The target is a DUF2690 domain-containing protein from Streptomycetaceae, possibly just one domain of it: MSAAFPFELHSSSRGIVNSIPTRPRCFREEFCCQDSSCRSARAVVTAGLITATGSASAVTTYTGQDPQASGCGADAVTMRSATVTSAGTGAAIGTVELRYSVACHAAWTRLKLTGPLAECGPIQPTWGCSYAGALIHRDSNGVEEHCSVNAGQTSCWTNMVDDQGVTSYSKGTIKLGPDTQSATTTSY

The starting design is a 90-residue minibinder: MEDFEEIYKKHGPKKLFKKYFYEILAFQSFLEKEHPEDFKETPEYFQLFLSGKDLEKAAKILLKYYKKNKKEFKKWLKEFKRKHKNRDSF

Predicted starting complex, target first:
Amino acid sequence: MSAAFPFELHSSSRGIVNSIPTRPRCFREEFCCQDSSCRSARAVVTAGLITATGSASAVTTYTGQDPQASGCGADAVTMRSATVTSAGTGAAIGTVELRYSVACHAAWTRLKLTGPLAECGPIQPTWGCSYAGALIHRDSNGVEEHCSVNAGQTSCWTNMVDDQGVTSYSKGTIKLGPDTQSATTTSY
Amino acid sequence: MEDFEEIYKKHGPKKLFKKYFYEILAFQSFLEKEHPEDFKETPEYFQLFLSGKDLEKAAKILLKYYKKNKKEFKKWLKEFKRKHKNRDSF
């Protein structure tokens, strides 16, 4: 039964016929792209992708990417904001922000909490703070990215949505006490 | 920063809880961590504070335990604020 995994060898699973299409790429064609033209066509496409990947224009979509890791956060500006307000007291308990990078034409949401809410999270049930999180919503197609504030942190930010020629809004939500408080920015 | 007692006397409980929301949340954390015996006596005020249902009663209970602990709390609050400064965020 060891033959199952060697894949070890990978190509001998075919029982009766050992001509496995582990080709570099036939569909079962181990036969299989031995043509230099077949392989050249695929290799050329792959080499073209590799070459395009090596250029500064290889990645043009930022949706789903982190603004810190992508570098887009370097020119971030807050274009919209809204205050999350405690219903019981009228106090500001956080700020939700729509962040934007002109260089990347991308937007994301940041939620910032008042500092004591850093004790907010699954470990702090005794004073009723159990959740803080935010989203960005792209108006044209409803794509969303979300974040949650971890215990010990006072902020979170979402991954980005591409925002060239379209608009988005940001929403923050804080569950403090028996109620859930939210704020939503206007679109940018 | 004015003291909790001064704000309550001057402006009433609504202003106290709105203006010093941060410090009042911090005070509850302080009691939980440093004076659990007092913390156990405060659940009612904290629910009244969060819900807004009776801020006068909430303030009176808060101030009872604040007066008892305020010197230690002010020291603790200084360290608490240092610990909970925001990190870089995007």

The site is built largely from target loops. The binder's second and third helices meet the loop around Thr89 and the stretch from Gly115 to Trp127, while its C-terminal tail reaches the target's Arg99, Trp108, Arg110 and Trp157. All structures and binding outcomes here come from computation, not from measurement. Each variant carries mutations in the binder and is compared with the parent, the best design so far.

## Positions 22, 39 and 90

Does Tyr22→Thr/Phe39→Ser/Phe90→Ile retain less predicted affinity than the parent? No, it retains about the same, and the parent stays.

In helix 2, Thr22 keeps tyrosine's contacts with the target's Gly115 and Pro116 and adds Thr114 and Leu117. Position 39 makes no lasting contact either way. At the tail's tip, Ile90 trades the target's Gly73 for Pro67 but still rests against Gln68 and Trp157, and its backbone still hydrogen-bonds to Arg99 and Trp108. A branched hydrophobic side chain seems an adequate substitute for the ring.

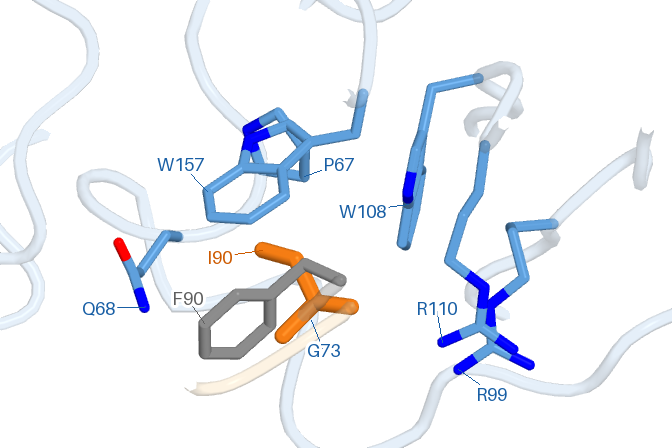
Phe90→Ile, with the old side chain in gray, the new in orange, and target residues including Arg99, Trp108 and Trp157 in blue. Only one of the repeated predictions is pictured each time, with dashes for its possible hydrogen bonds; only those that persist from model to model count as bonds in the text.

## Positions 22, 78 and 89

In what direction, if any, does Tyr22→Glu/Lys78→Arg/Ser89→Arg move predicted binding? Downward, so the parent stays.

No reliable bound arrangement emerges, leaving only the old contacts to reason from. Glu22 brings charge to where tyrosine covers the target's Gly115 and Pro116. Arg89 replaces a serine that hydrogen-bonds to the target's Arg110, and could repel that residue. Lys78, in helix 4, has no stable contact to lose. The blame cannot be divided.

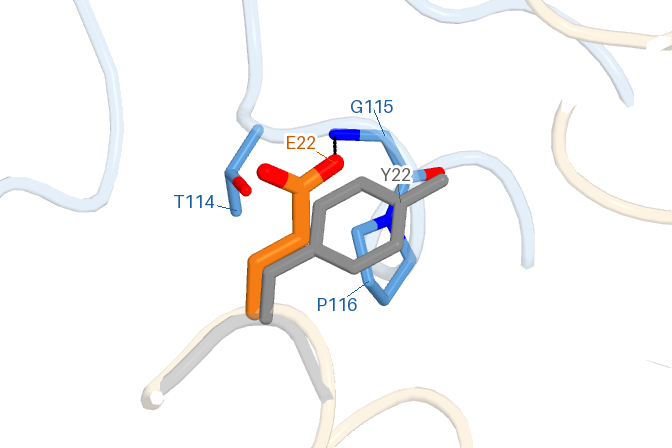
Tyr22→Glu beside the target's Thr114, Gly115 and Pro116.

## Position 17

What is the predicted consequence of Phe17→Tyr? Binding is essentially unaltered, and the mutation is not kept.

Phe17, in helix 2, only grazes the target's Thr89 and Ala91. Tyrosine settles against Thr89, but this firmer touch apparently adds little.

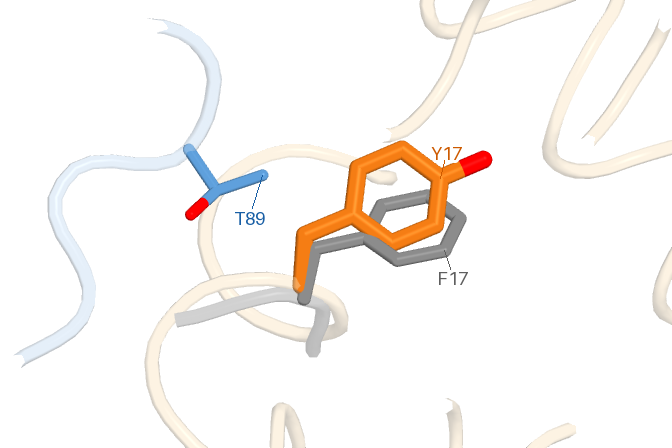
Phe17→Tyr next to the target's Thr89.

## Position 90

Does Phe90→Arg compromise predicted binding? Yes, and the parent stays.

Phenylalanine nestles against the target's Gln68, Gly73 and Trp157; with arginine, the binder cannot be placed with confidence. Since isoleucine is tolerated in an earlier variant, this spot probably wants a hydrophobic group. A positive charge near the target's Arg99 and Arg110 may also be unwelcome.

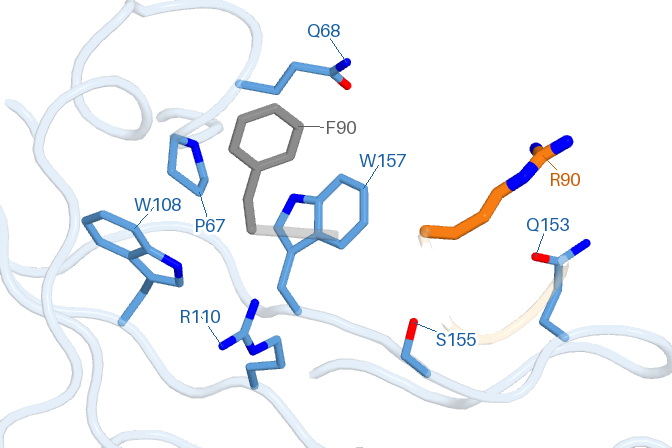
Phe90→Arg, laid onto the parent's pose, near the target's Gln68, Trp108, Arg110 and Trp157.

## Positions 21, 22 and 87

Is Phe21→Tyr/Tyr22→Met/Arg87→Tyr expected to hold less affinity than the parent? No, roughly the same, so nothing is carried forward.

Tyr21 preserves phenylalanine's contacts with the target's Ser86, Thr89, Ala91, Ile93 and Leu176. Met22 leaves the target's Pro116 and lies along Leu113, Thr114 and Gly115. In the tail, Tyr87 gives up arginine's faint touch on the target's Gln153. The binder shifts, gaining some contacts and losing others, perhaps in balance.

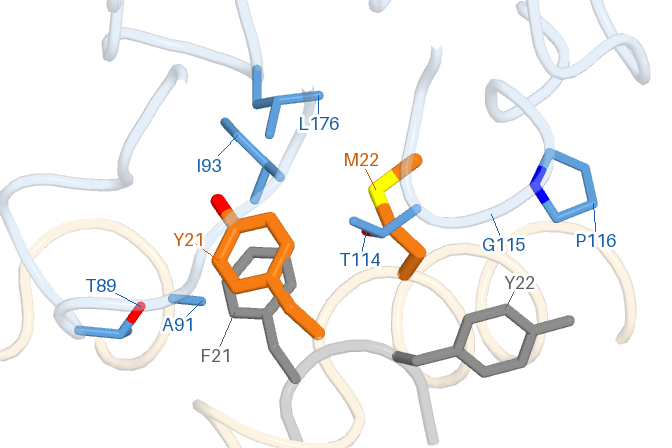
Phe21→Tyr/Tyr22→Met among the target's Ala91, Ile93, Thr114, Gly115 and Leu176.

## Positions 7, 38 and 87

Which way, if any, does Ile7→Phe/Asp38→Glu/Arg87→Glu move modelled binding? Sharply upward, and this variant becomes the parent.

Positions 7 and 38, in helices 1 and 3, make no lasting target contact before or after. Where Arg87 only brushes the target's Gln153, Glu87 lies against it and hydrogen-bonds to Thr154 and Ser155, whose hydroxyls suit a carboxylate. The binder also shifts, and its Tyr22 gains packing and a hydrogen bond to the backbone of the target's Ile93. Glu87 is the most visible explanation, but no variant isolates it.

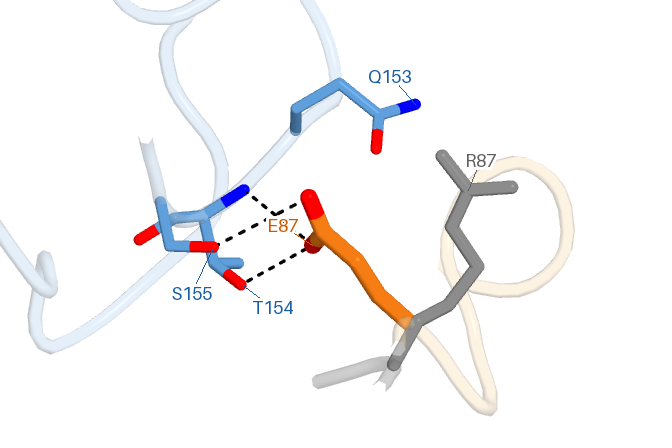
Arg87→Glu with the target's Gln153, Thr154 and Ser155.

## Position 26

What does Ala26→Leu mean for predicted binding? Binding is enhanced, and the mutation joins the parent.

Alanine, in helix 2, has no steady partner, whereas leucine reaches the target's Ala118, plausibly filling a small hydrophobic gap. Elsewhere, the binder's Leu25 gains the target's Leu176, and its Glu32 hydrogen-bonds to the target's Gln124.

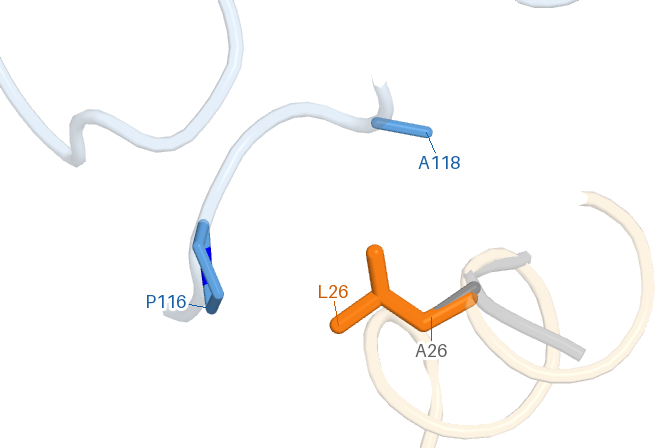
Ala26→Leu near the target's Pro116 and Ala118.

## Position 47

Does Gln47→Asn weaken modelled binding? No, binding is intact but no better, and the parent stays.

Gln47, in helix 3, makes no stable contact, and the shorter amide merely skims the target's Trp127. Little seems to depend on either.

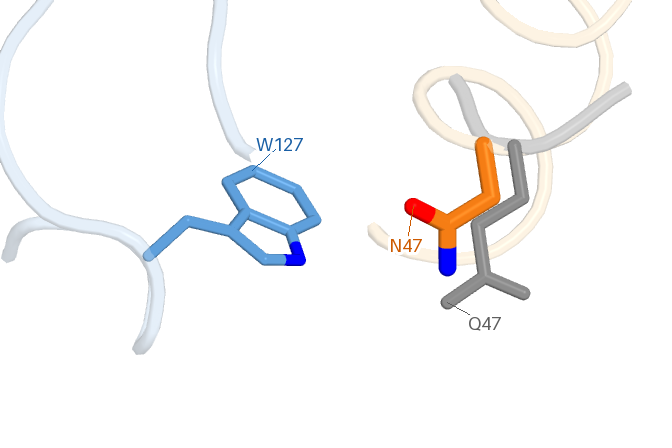
Gln47→Asn beside the target's Trp127.

## Position 8

Does Tyr8→Glu retain less computed affinity than the parent? No, about as much, and it is not kept.

Neither residue engages the target from this spot in helix 1. The binder's Glu32 loses its hold on the target's Gln124 without evident cost, suggesting that this contact is dispensable.

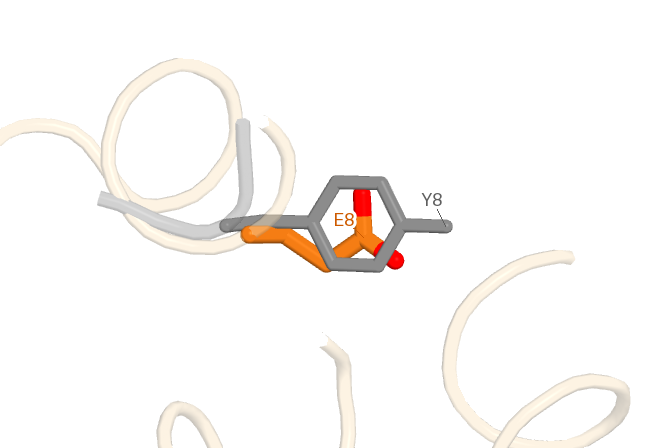
Tyr8→Glu, with no target residue close enough to be drawn.

## Positions 22, 84 and 86

Where, if anywhere, does Tyr22→Glu/His84→Arg/Asn86→Lys take predicted binding? Steeply downward, so the parent stays.

Tyr22 hydrogen-bonds to the target's Ile93 backbone and covers Leu113 through Pro116. Glu22 hydrogen-bonds to Thr114 and touches Pro116, but loses the rest. In the tail, His84 bonds to the target's Glu119 and Gln153, whereas Arg84 only grazes Gly115. Lys86 forfeits asparagine's hydrogen bonds to the target's Thr154. The binder shifts, and any of these losses could contribute.

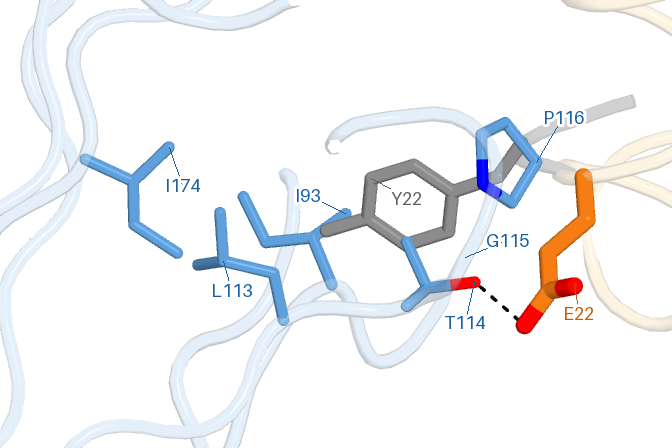
Tyr22→Glu near the target's Ile93, Leu113, Thr114, Gly115 and Pro116.

## Positions 18, 22 and 29

What is the computed effect of Lys18→Arg/Tyr22→Glu/Ser29→Gly? Binding is greatly reduced, and the parent stays.

All three lie in helix 2. Arg18 keeps the target's Gly90 but loses Ala91. Glu22 retains only Thr114 and Pro116. Gly29 drops serine's light touch on the target's Ala118 and Glu119, and may loosen the helix. The binder shifts, pulling its Leu25 and Leu26 off their partners.

Every variant with Glu22 fares worse, while those with threonine or methionine match the starting design. Charge here is therefore suspect, although it never appears alone.

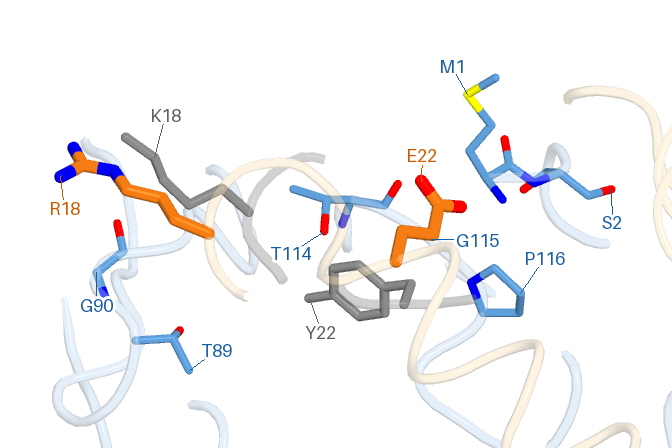
Tyr22→Glu/Lys18→Arg with the target's Thr89, Gly90, Thr114, Gly115 and Pro116.

## Leucine 26

Does Leu26→Phe compromise predicted binding? Yes, severely, so leucine stays.

The ring leaves the target's Ala118 for Gly115 and Pro116, which the binder's Tyr22 already covers, and Tyr22 loses the target's Leu113. Size and shape probably govern this position: alanine falls short, leucine fits, and a rigid ring crowds its neighbours.

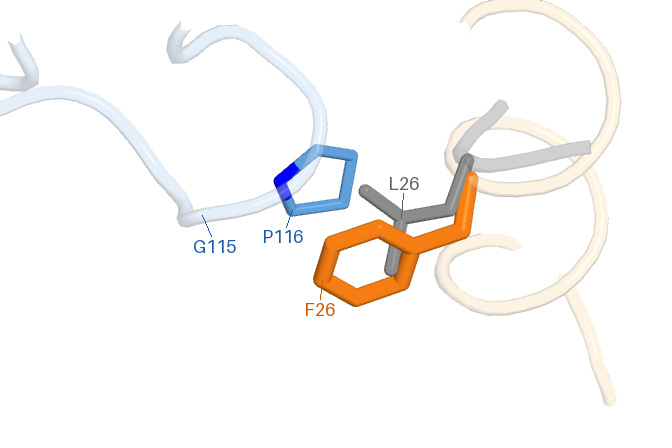
Leu26→Phe, with the parent laid onto the new pose, beside the target's Gly115 and Pro116.

## Position 18

Is Lys18→Met predicted to hold less affinity than the parent? No, much the same, and lysine stays.

Both side chains lie against the target's Gly90 and Ala91. That suggests lysine contributes through its hydrocarbon stem, which methionine can mimic, with little need for the charge.

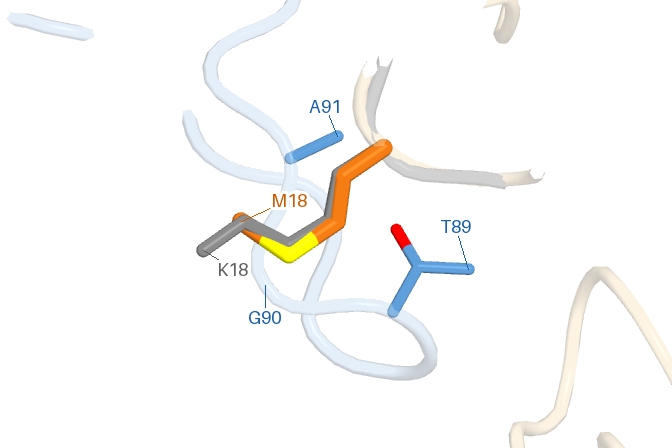
Lys18→Met next to the target's Thr89, Gly90 and Ala91.

## Positions 25, 40 and 84

In what direction, if any, does Leu25→Arg/Lys40→Met/His84→Gly move expected binding? Far downward, and the parent stays.

No dependable complex emerges. Arg25 puts charge where leucine meets the target's hydrophobic Leu176. Gly84 removes the side chain that hydrogen-bonds to the target's Glu119 and rests on Gly152. Lys40, in helix 3, only skims the target's Ile123, so the other two mutations are likelier causes, though neither is isolated.

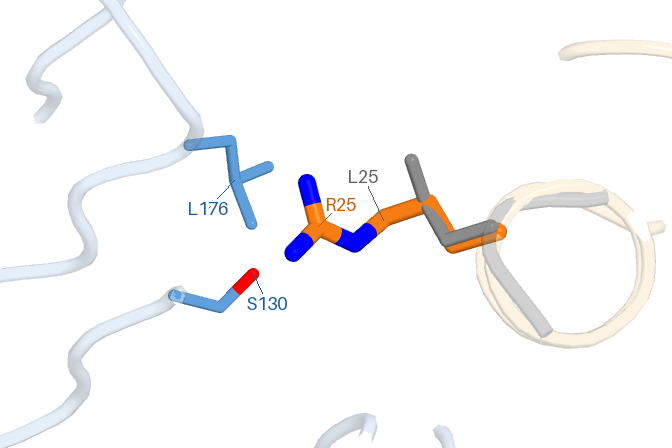
Leu25→Arg, laid onto the parent's pose, near the target's Ser130 and Leu176.

## Position 17 on the current parent

What does Phe17→Tyr do to predicted binding in this setting? It leaves binding about unaltered, and is not kept.

Phe17 now rests on the target's Thr89, and tyrosine does likewise. The added hydroxyl finds no hydrogen-bond partner on the target.

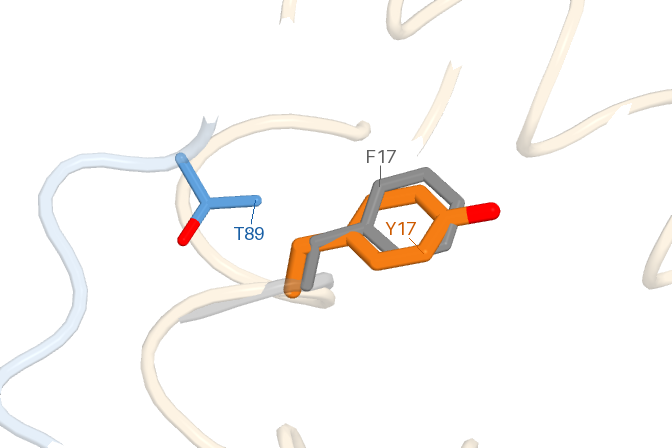
Phe17→Tyr against the target's Thr89.

## What the target wants

The best design overall carries Ile7→Phe/Ala26→Leu/Asp38→Glu/Arg87→Glu, has a confidently modelled interface, and is predicted to bind far better than the start.

Its sequence is: MEDFEEFYKKHGPKKLFKKYFYEILLFQSFLEKEHPEEFKETPEYFQLFLSGKDLEKAAKILLKYYKKNKKEFKKWLKEFKRKHKNEDSF

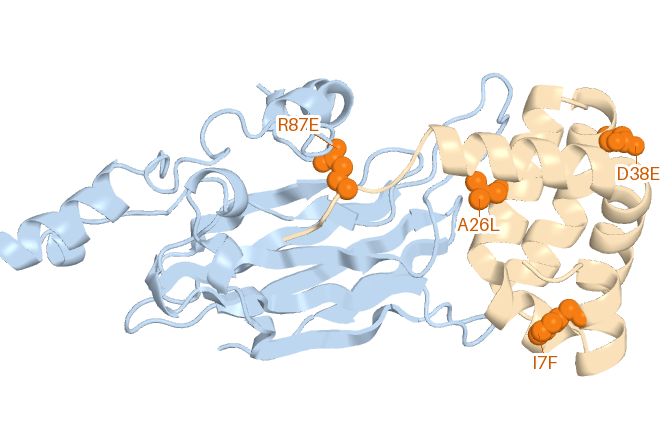
The final complex, with the target in pale blue, the binder in pale orange, and side chains that differ from the start as orange spheres.

The predictions favor a largely hydrophobic face on helix 2. The binder's Phe21 and Leu25 meet the target's Leu176, its Tyr22 spans Ile93 and the stretch from Leu113 to Pro116, and its Leu26 reaches Ala118. Binder position 17 accepts either ring tried, and position 18 accepts lysine or methionine.

In the tail, they favor keeping the binder's His84, Asn86 and Ser89 as hydrogen-bond partners for the target's Glu119, Thr154 and Arg110 respectively, with a hydrophobic residue 90 against the target's Trp157. Glu87 arrives with the large gain, but its contacts do not persist in the final model, so its role is uncertain. The binder's Lys33 and Lys83 form salt bridges with the target's Glu119, though neither is tested.

The clearest things to avoid are phenylalanine at binder position 26 and arginine at 90. On the weaker evidence of combined mutations, the predictions also disfavor glutamate at 22, arginine at 25 or 89, and replacing His84 or Asn86.